Side-chain size and charge in a minibinder for a Moraxella DNA methylase

The target is a Moraxella protein containing an adenine-specific DNA methylase domain, and the sequence used may represent just one domain of it.

Target sequence: MYNFIKTLTDSKDKTELKTKEFAEVTTPLWLVQKQLDLIPPDERLNLNSKVLDPCTGDGRYLMMYLMNRLTVIKCPNDLYQAISTLHGIELQAVNVARARHNLYLCTKFIAQSKGLAVDFDKVKKILAKNIHQGSFIKKDKK

Its site is largely helical. Nonpolar residues, including Leu29, Trp30, Met63, Met64, Met67, Leu105 and Phe109, lie among charged ones such as Asp37, Arg60 and Lys108.

The binder has 72 residues and begins as: MDPFDKFIKILKEEGFSKEKLYKKVKKLYKKYPKEFTEDKALKLLLLLALMPEKEAEKEFEKFEKEIEKESK

This is the structural model for those sequences.
Amino acid sequence: MYNFIKTLTDSKDKTELKTKEFAEVTTPLWLVQKQLDLIPPDERLNLNSKVLDPCTGDGRYLMMYLMNRLTVIKCPNDLYQAISTLHGIELQAVNVARARHNLYLCTKFIAQSKGLAVDFDKVKKILAKNIHQGSFIKKDKK
Amino acid sequence: MDPFDKFIKILKEEGFSKEKLYKKVKKLYKKYPKEFTEDKALKLLLLLALMPEKEAEKEFEKFEKEIEKESK
Repeated sequence: MYNFIKTLTDSKDKTELKTKEFAEVTTPLWLVQKQLDLIPPDERLNLNSKVLDPCTGDGRYLMMYLMNRLTVIKCPNDLYQAISTLHGIELQAVNVARARHNLYLCTKFIAQSKGLAVDFDKVKKILAKNIHQGSFIKKDKK
Repeated sequence: MDPFDKFIKILKEEGFSKEKLYKKVKKLYKKYPKEFTEDKALKLLLLLALMPEKEAEKEFEKFEKEIEKESK
């Protein structure tokens, strides 16, 4: 049972009009898949290609990107490389935690599926470094 | 064992029990194997497993409609 960050977010002053606007910002899974299909395979499957998701949310774009690389992940170091190139920025701390956890679960499924002896403390450290709270459009202060 | 069924077994062992929805994904995968490949189906399974159930149902319905459009 997965409890509800969405419920908390939606229980605020949401109207159907505002809900429609937020739904259009939240990319549905079929559109995420279409966006990934537009990336050339030699870039999409390259474990050295860096990815930034400026609005990570629940991590769905980064999760699909990671799963897209499944066929080229053959050893634990491939998995560490794959997640080390994934970066996410998310405004709400609750969503940062959700995205980190979801990506951690993705790595666990990949490791089990391929029989890889993965160091999950290392995975947690990479995700904590790469998925962080912040604003993509935040003006810098030196 | 079918790789799809192996993945569903792992999801259940990890406590992600949306069995009716997983069966729907499997049926869609078998019905449209050209448009909805094994790789896409495994990605969809995992993303749906990690969502709240009502959201997962809505996302599957959208995905199903798009696959059906592509099959025509």

All structures here are models, and every statement about binding is a prediction from a computed interface rather than a measurement. Each variant is compared with the template, the best design so far. The starting design, which cannot be placed reliably on the target, is the first template.

1. E59L, in the binder's fourth helix, weakens predicted binding. Neither the glutamate nor the leucine version settles into a dependable pose, so contacts cannot explain the difference.

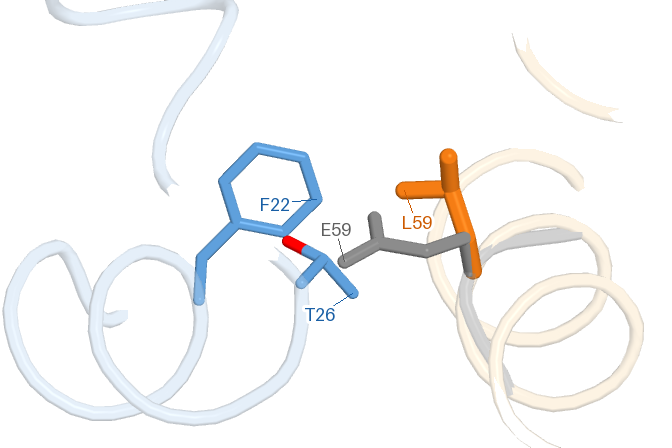
E59L near target Phe22 and Thr26, with the earlier binder overlaid on the new pose, the old side chain gray, the new one orange and target residues blue. The close-ups each come from a single predicted structure, whose polar contacts are dashed; the discussion ignores those that don't recur across predictions.

2. K43A, in the third helix, makes predicted binding much stronger. The binder now takes a defined position, with Ala43 against the target's Met67. A long, charged lysine probably obstructs this nonpolar surface, whereas a methyl group lets the helix approach. This variant becomes the template.

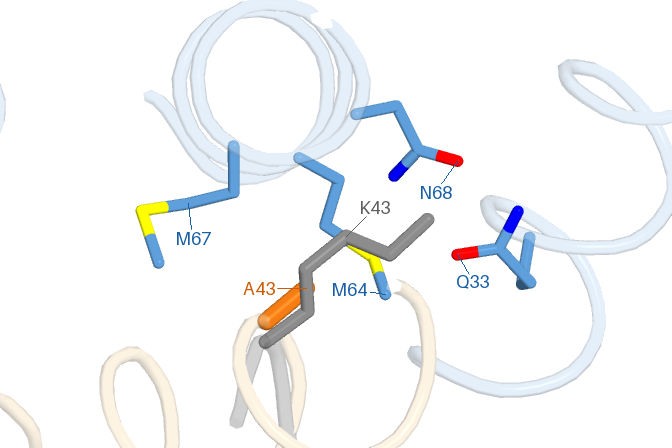
K43A with target Gln33, Met64, Met67 and Asn68.

3. With A43V, predicted binding is much weaker. Valine keeps the contact with target Met67 and also reaches Met64, but touching more does not mean fitting better. Its branched side chain may be too bulky for the space, so alanine stays.

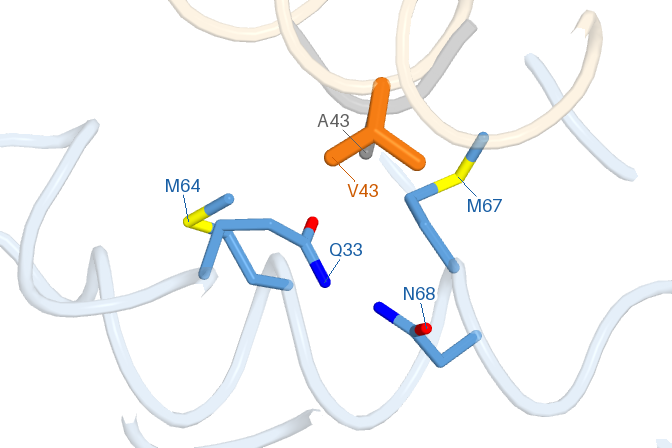
A43V with target Gln33, Met64, Met67 and Asn68.

4. A43V+E59R also gives much weaker predicted binding. The template's Glu59 forms a salt bridge with target Arg60, rests on Leu29 and hydrogen-bonds to that residue's backbone. The variant binds in a different modeled pose, with Val43 on the target's Met1, Phe4 and Ile5, while Arg59 pairs with Glu16 and bonds to the backbone of Thr9 and Asp10. Repulsion from Arg60 could contribute, but valine alone is already costly.

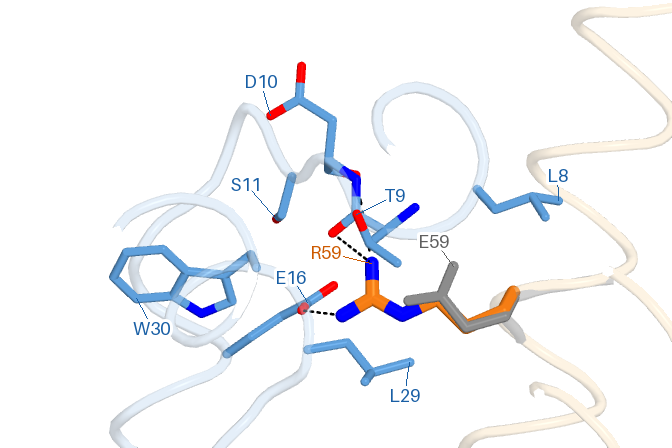
E59R with target Thr9, Asp10, Glu16 and Leu29, the earlier binder overlaid on the new pose.

5. For A43F+L47F, predicted binding falls sharply. Leu47, one helical turn from Ala43, normally nestles among target Leu29, Arg60, Met63 and Met64. With phenylalanine at both positions, no reliable pose remains. Crowding is plausible, though neither ring can be blamed separately.

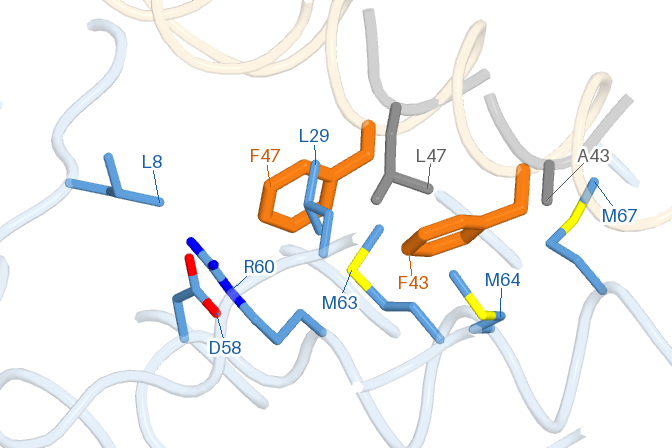
A43F+L47F with target Leu29, Arg60, Met63, Met64 and Met67.

6. S17D+K62E strengthens predicted binding and becomes the template. Loop position 17 has no persistent target contact before or after, and position 62, in the fourth helix, only grazes target Pro28 and Trp30 with either side chain. The binder becomes more negative, which might matter at longer range, but the contacts neither explain the gain nor assign it to one replacement.

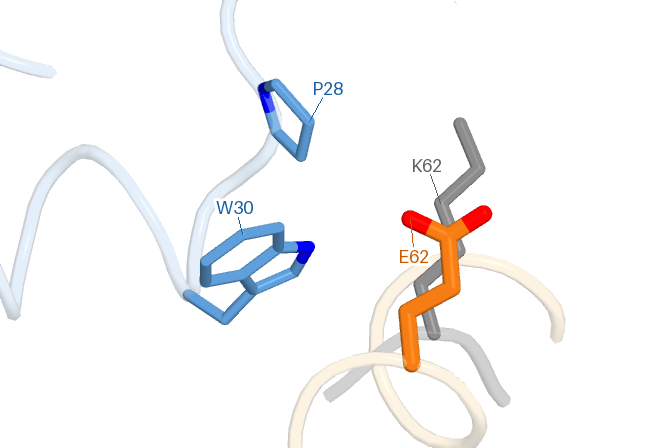
K62E with target Pro28 and Trp30.

7. A43Y leaves predicted binding much weaker. Tyrosine touches target Met67 and Asn68, and binder Leu50 gains Met63. In the first helix, however, Lys6 and Ile10 lose their packing against target Ser113 and Gln112, respectively. The ring seems to prop the binder away from that edge of the site.

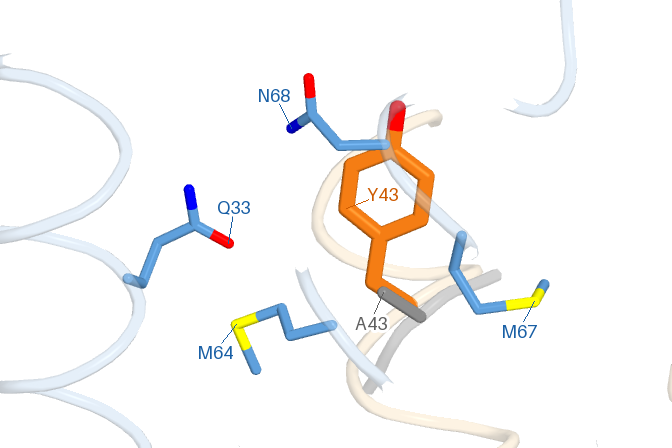
A43Y with target Gln33, Met64, Met67 and Asn68.

8. Predicted binding is stronger with L46A, in the third helix. Leucine touches target Met67, Cys106 and Phe109, while alanine keeps only Met67. In exchange, binder Leu50 reaches Phe109 and Glu14 reaches Gln112. Trimming the side chain apparently lets other residues seat more closely, and the variant is adopted as the template.

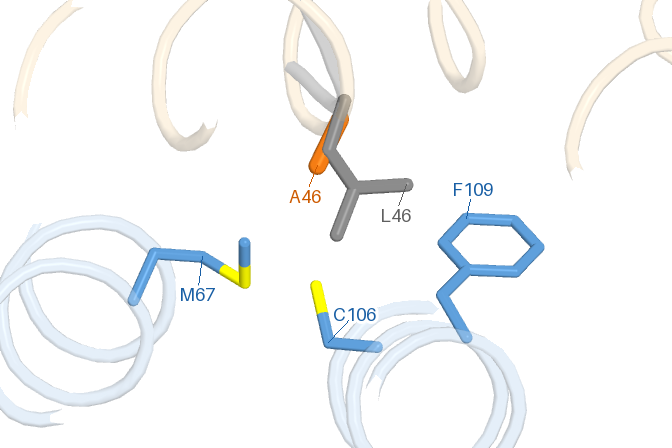
L46A with target Met67, Cys106 and Phe109.

9. L50M weakens predicted binding. Like leucine, methionine lies against target Asn102, Leu105 and Phe109. It extends to Met63 as well, but binder Glu14 loses its packing against Gln112. The longer, more flexible chain may match this patch less well than leucine's compact fork.

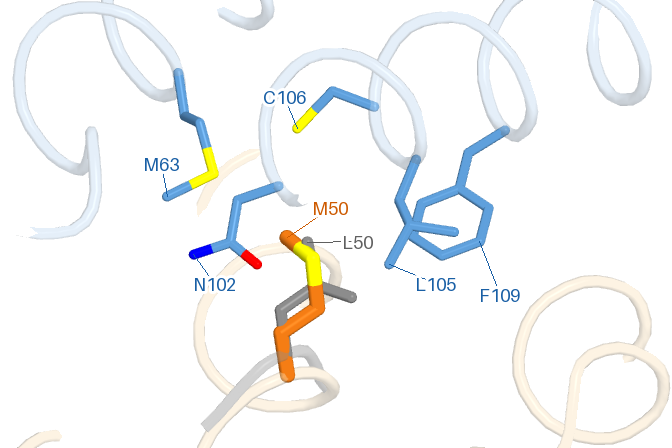
L50M with target Met63, Asn102, Leu105 and Phe109.

10. L11A+L50V is predicted to bind more weakly. Both replacements withdraw from target Phe109: Ala11, in the first helix, scarcely reaches it, and Val50 retains only Asn102 and Leu105. Binder Ala46 and Ala49 now meet the ring, but Glu14 loses its packing against both Phe109 and Gln112. Poorer coverage of Phe109 is a likely cause, with each replacement's share unknown.

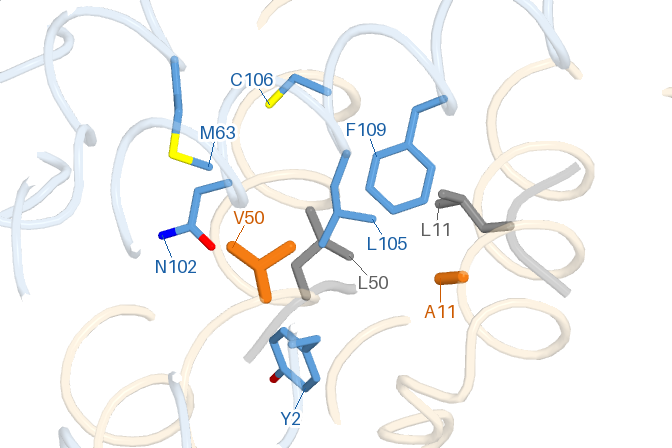
L11A+L50V with target Asn102, Leu105 and Phe109.

11. E55Q, in the fourth helix, leaves predicted binding about the same. Glu55 forms a salt bridge with target Arg60 but also lies near the like-charged Asp58, whereas neutral glutamine merely brushes Arg60. Losing an attraction and a repulsion together may roughly cancel. The template keeps glutamate.

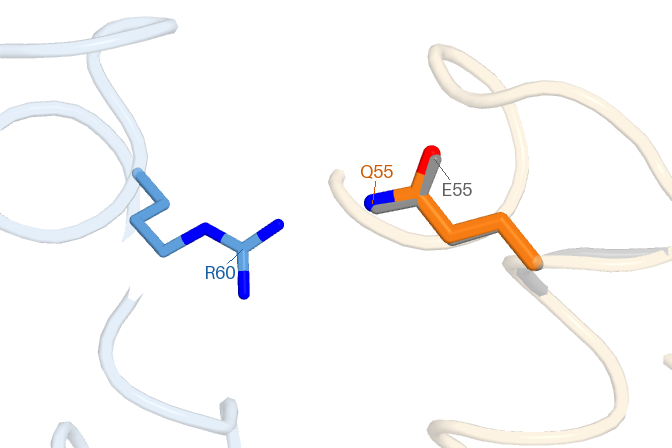
E55Q with target Arg60.

12. With F7D+F63H, predicted binding becomes much weaker. In the template, Phe7 of the first helix sits against target Met67, Phe109 and Ser113, and Phe63 of the fourth against Leu29, Trp30 and Gln33. The pose now shifts: Asp7 meets target Ala97 and pairs with Arg100, and His63 has no lasting contact. Binder Leu42 gains Leu70 and Phe109, but Glu14 and Phe16 leave Phe109, and Lys6 no longer rests on Ser113. A carboxylate probably suits the nonpolar seat of Phe7 poorly, although this pair cannot isolate that effect.

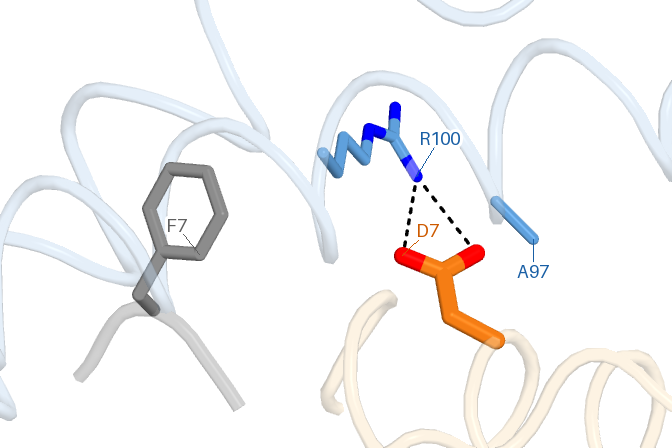
F7D with target Ala97 and Arg100, the earlier binder overlaid on the new pose.

13. K6Y makes little difference to predicted binding. Tyrosine still leans on target Ser113 but lacks lysine's hydrogen bond to its backbone, while binder Leu50 gains Met63. That bond appears dispensable in this setting. Lysine is retained.

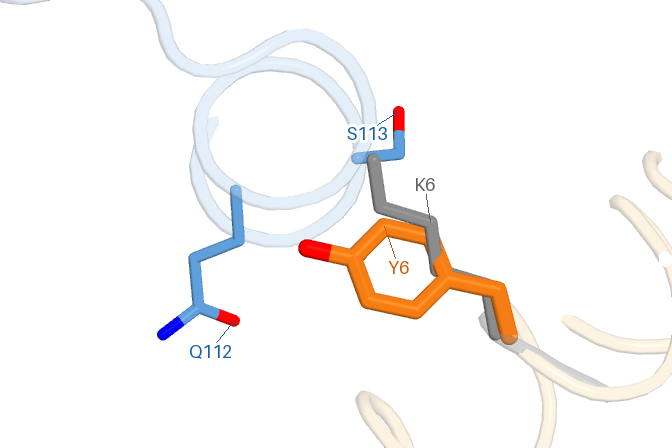
K6Y with target Gln112 and Ser113.

14. Predicted binding holds about level with E59D. The shorter acid preserves the salt bridge to target Arg60, the contact with Leu29 and the bond to its backbone. It also touches Pro28, and binder Leu48 reaches Leu29. The carboxylate seems to matter more than chain length, and the template is unchanged.

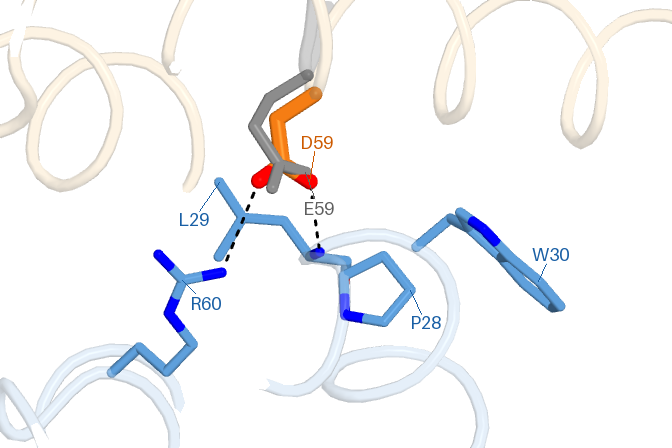
E59D with target Pro28, Leu29, Trp30 and Arg60.

15. E62Q+F63H has essentially no effect on predicted binding and is not carried forward. Gln62, like the glutamate, only skims target Pro28 and Trp30. His63 gives up phenylalanine's contacts with Leu29 and Gln33, but stays against Trp30 and hydrogen-bonds to its backbone, perhaps in compensation. This tolerance points to Asp7 as the likelier source of the loss in variant 12.

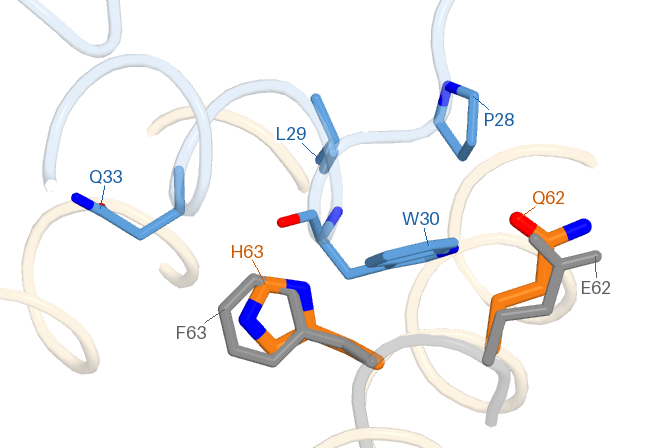
E62Q+F63H with target Pro28, Leu29, Trp30 and Gln33.

16. K6E+E59L makes predicted binding much weaker. The template's links from Lys6 to target Ser113 and from Glu59 to Leu29 and Arg60 give way to a model with no trustworthy placement. Leucine cannot form the salt bridge and is also unfavorable in variant 1, but the charge reversal at position 6 may contribute too.

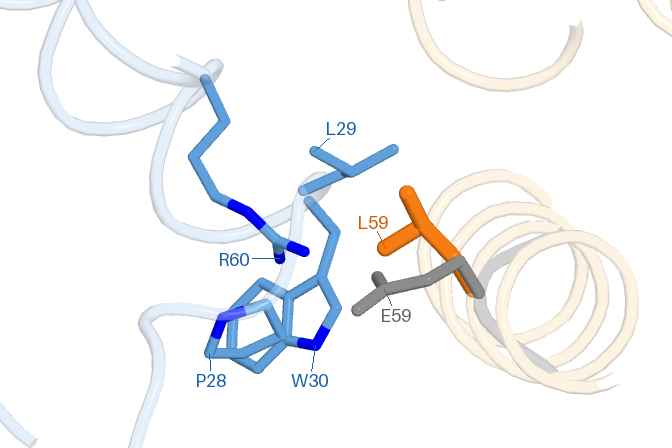
E59L with target Pro28, Leu29, Trp30 and Arg60, the variant overlaid on the earlier design's pose.

17. F16V, in the loop after the first helix, gives weaker predicted binding. Phe16 covers target Leu105 and Phe109, whereas valine makes no steady contact, and binder Glu14 again loses its packing against Gln112. Valine is probably too short to reach this patch.

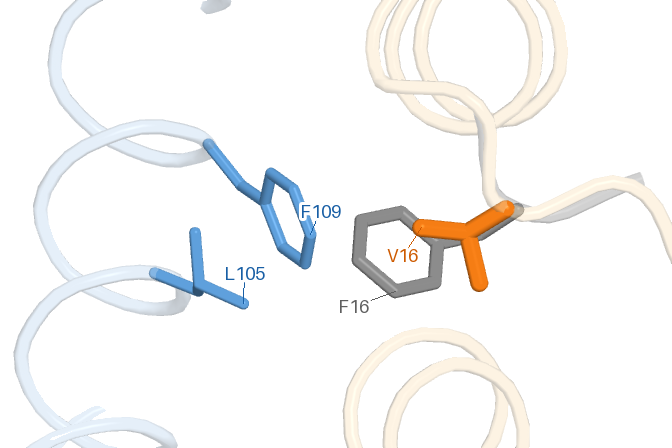
F16V with target Leu105 and Phe109.

The best design is variant 8, carrying S17D+K43A+L46A+K62E. It has a confidently modeled interface and much stronger predicted binding than the start.

Final sequence: MDPFDKFIKILKEEGFDKEKLYKKVKKLYKKYPKEFTEDKALALLALLALMPEKEAEKEFEEFEKEIEKESK

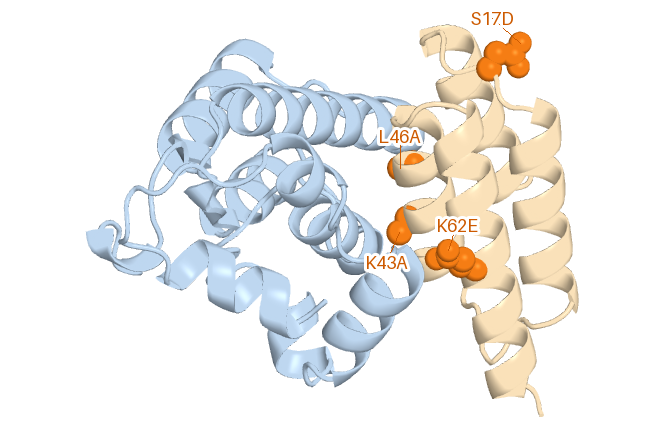
The final complex, with the target pale blue, the binder pale orange and the side chains that differ from the start as orange spheres.

The predictions favor a binder that is small where it faces target Met67 and fuller around that point. Alanine is preferred at binder positions 43 and 46. Larger nonpolar side chains carry the surrounding interface: Phe7, Leu11, Phe16 and Leu50 gather around target Phe109, and Leu47 sits among Leu29, Arg60, Met63 and Met64. Of these, only Phe16 and Leu50 are tested individually.

At the polar margins, the models favor an acid of either length at binder position 59, beside target Arg60 and the Leu29 backbone. Binder Glu14 pairs with target Lys108 and bonds to Gln112, and binder Lys40 pairs with Asp37, though neither is varied. Positions 6, 55, 62 and 63 accept some alternatives without predicted gain. The predictions argue against anything larger than alanine at 43, against shrinking the side chains around Phe109 or lengthening Leu50 and, less certainly, against an acid at 7 or a non-acidic residue at 59.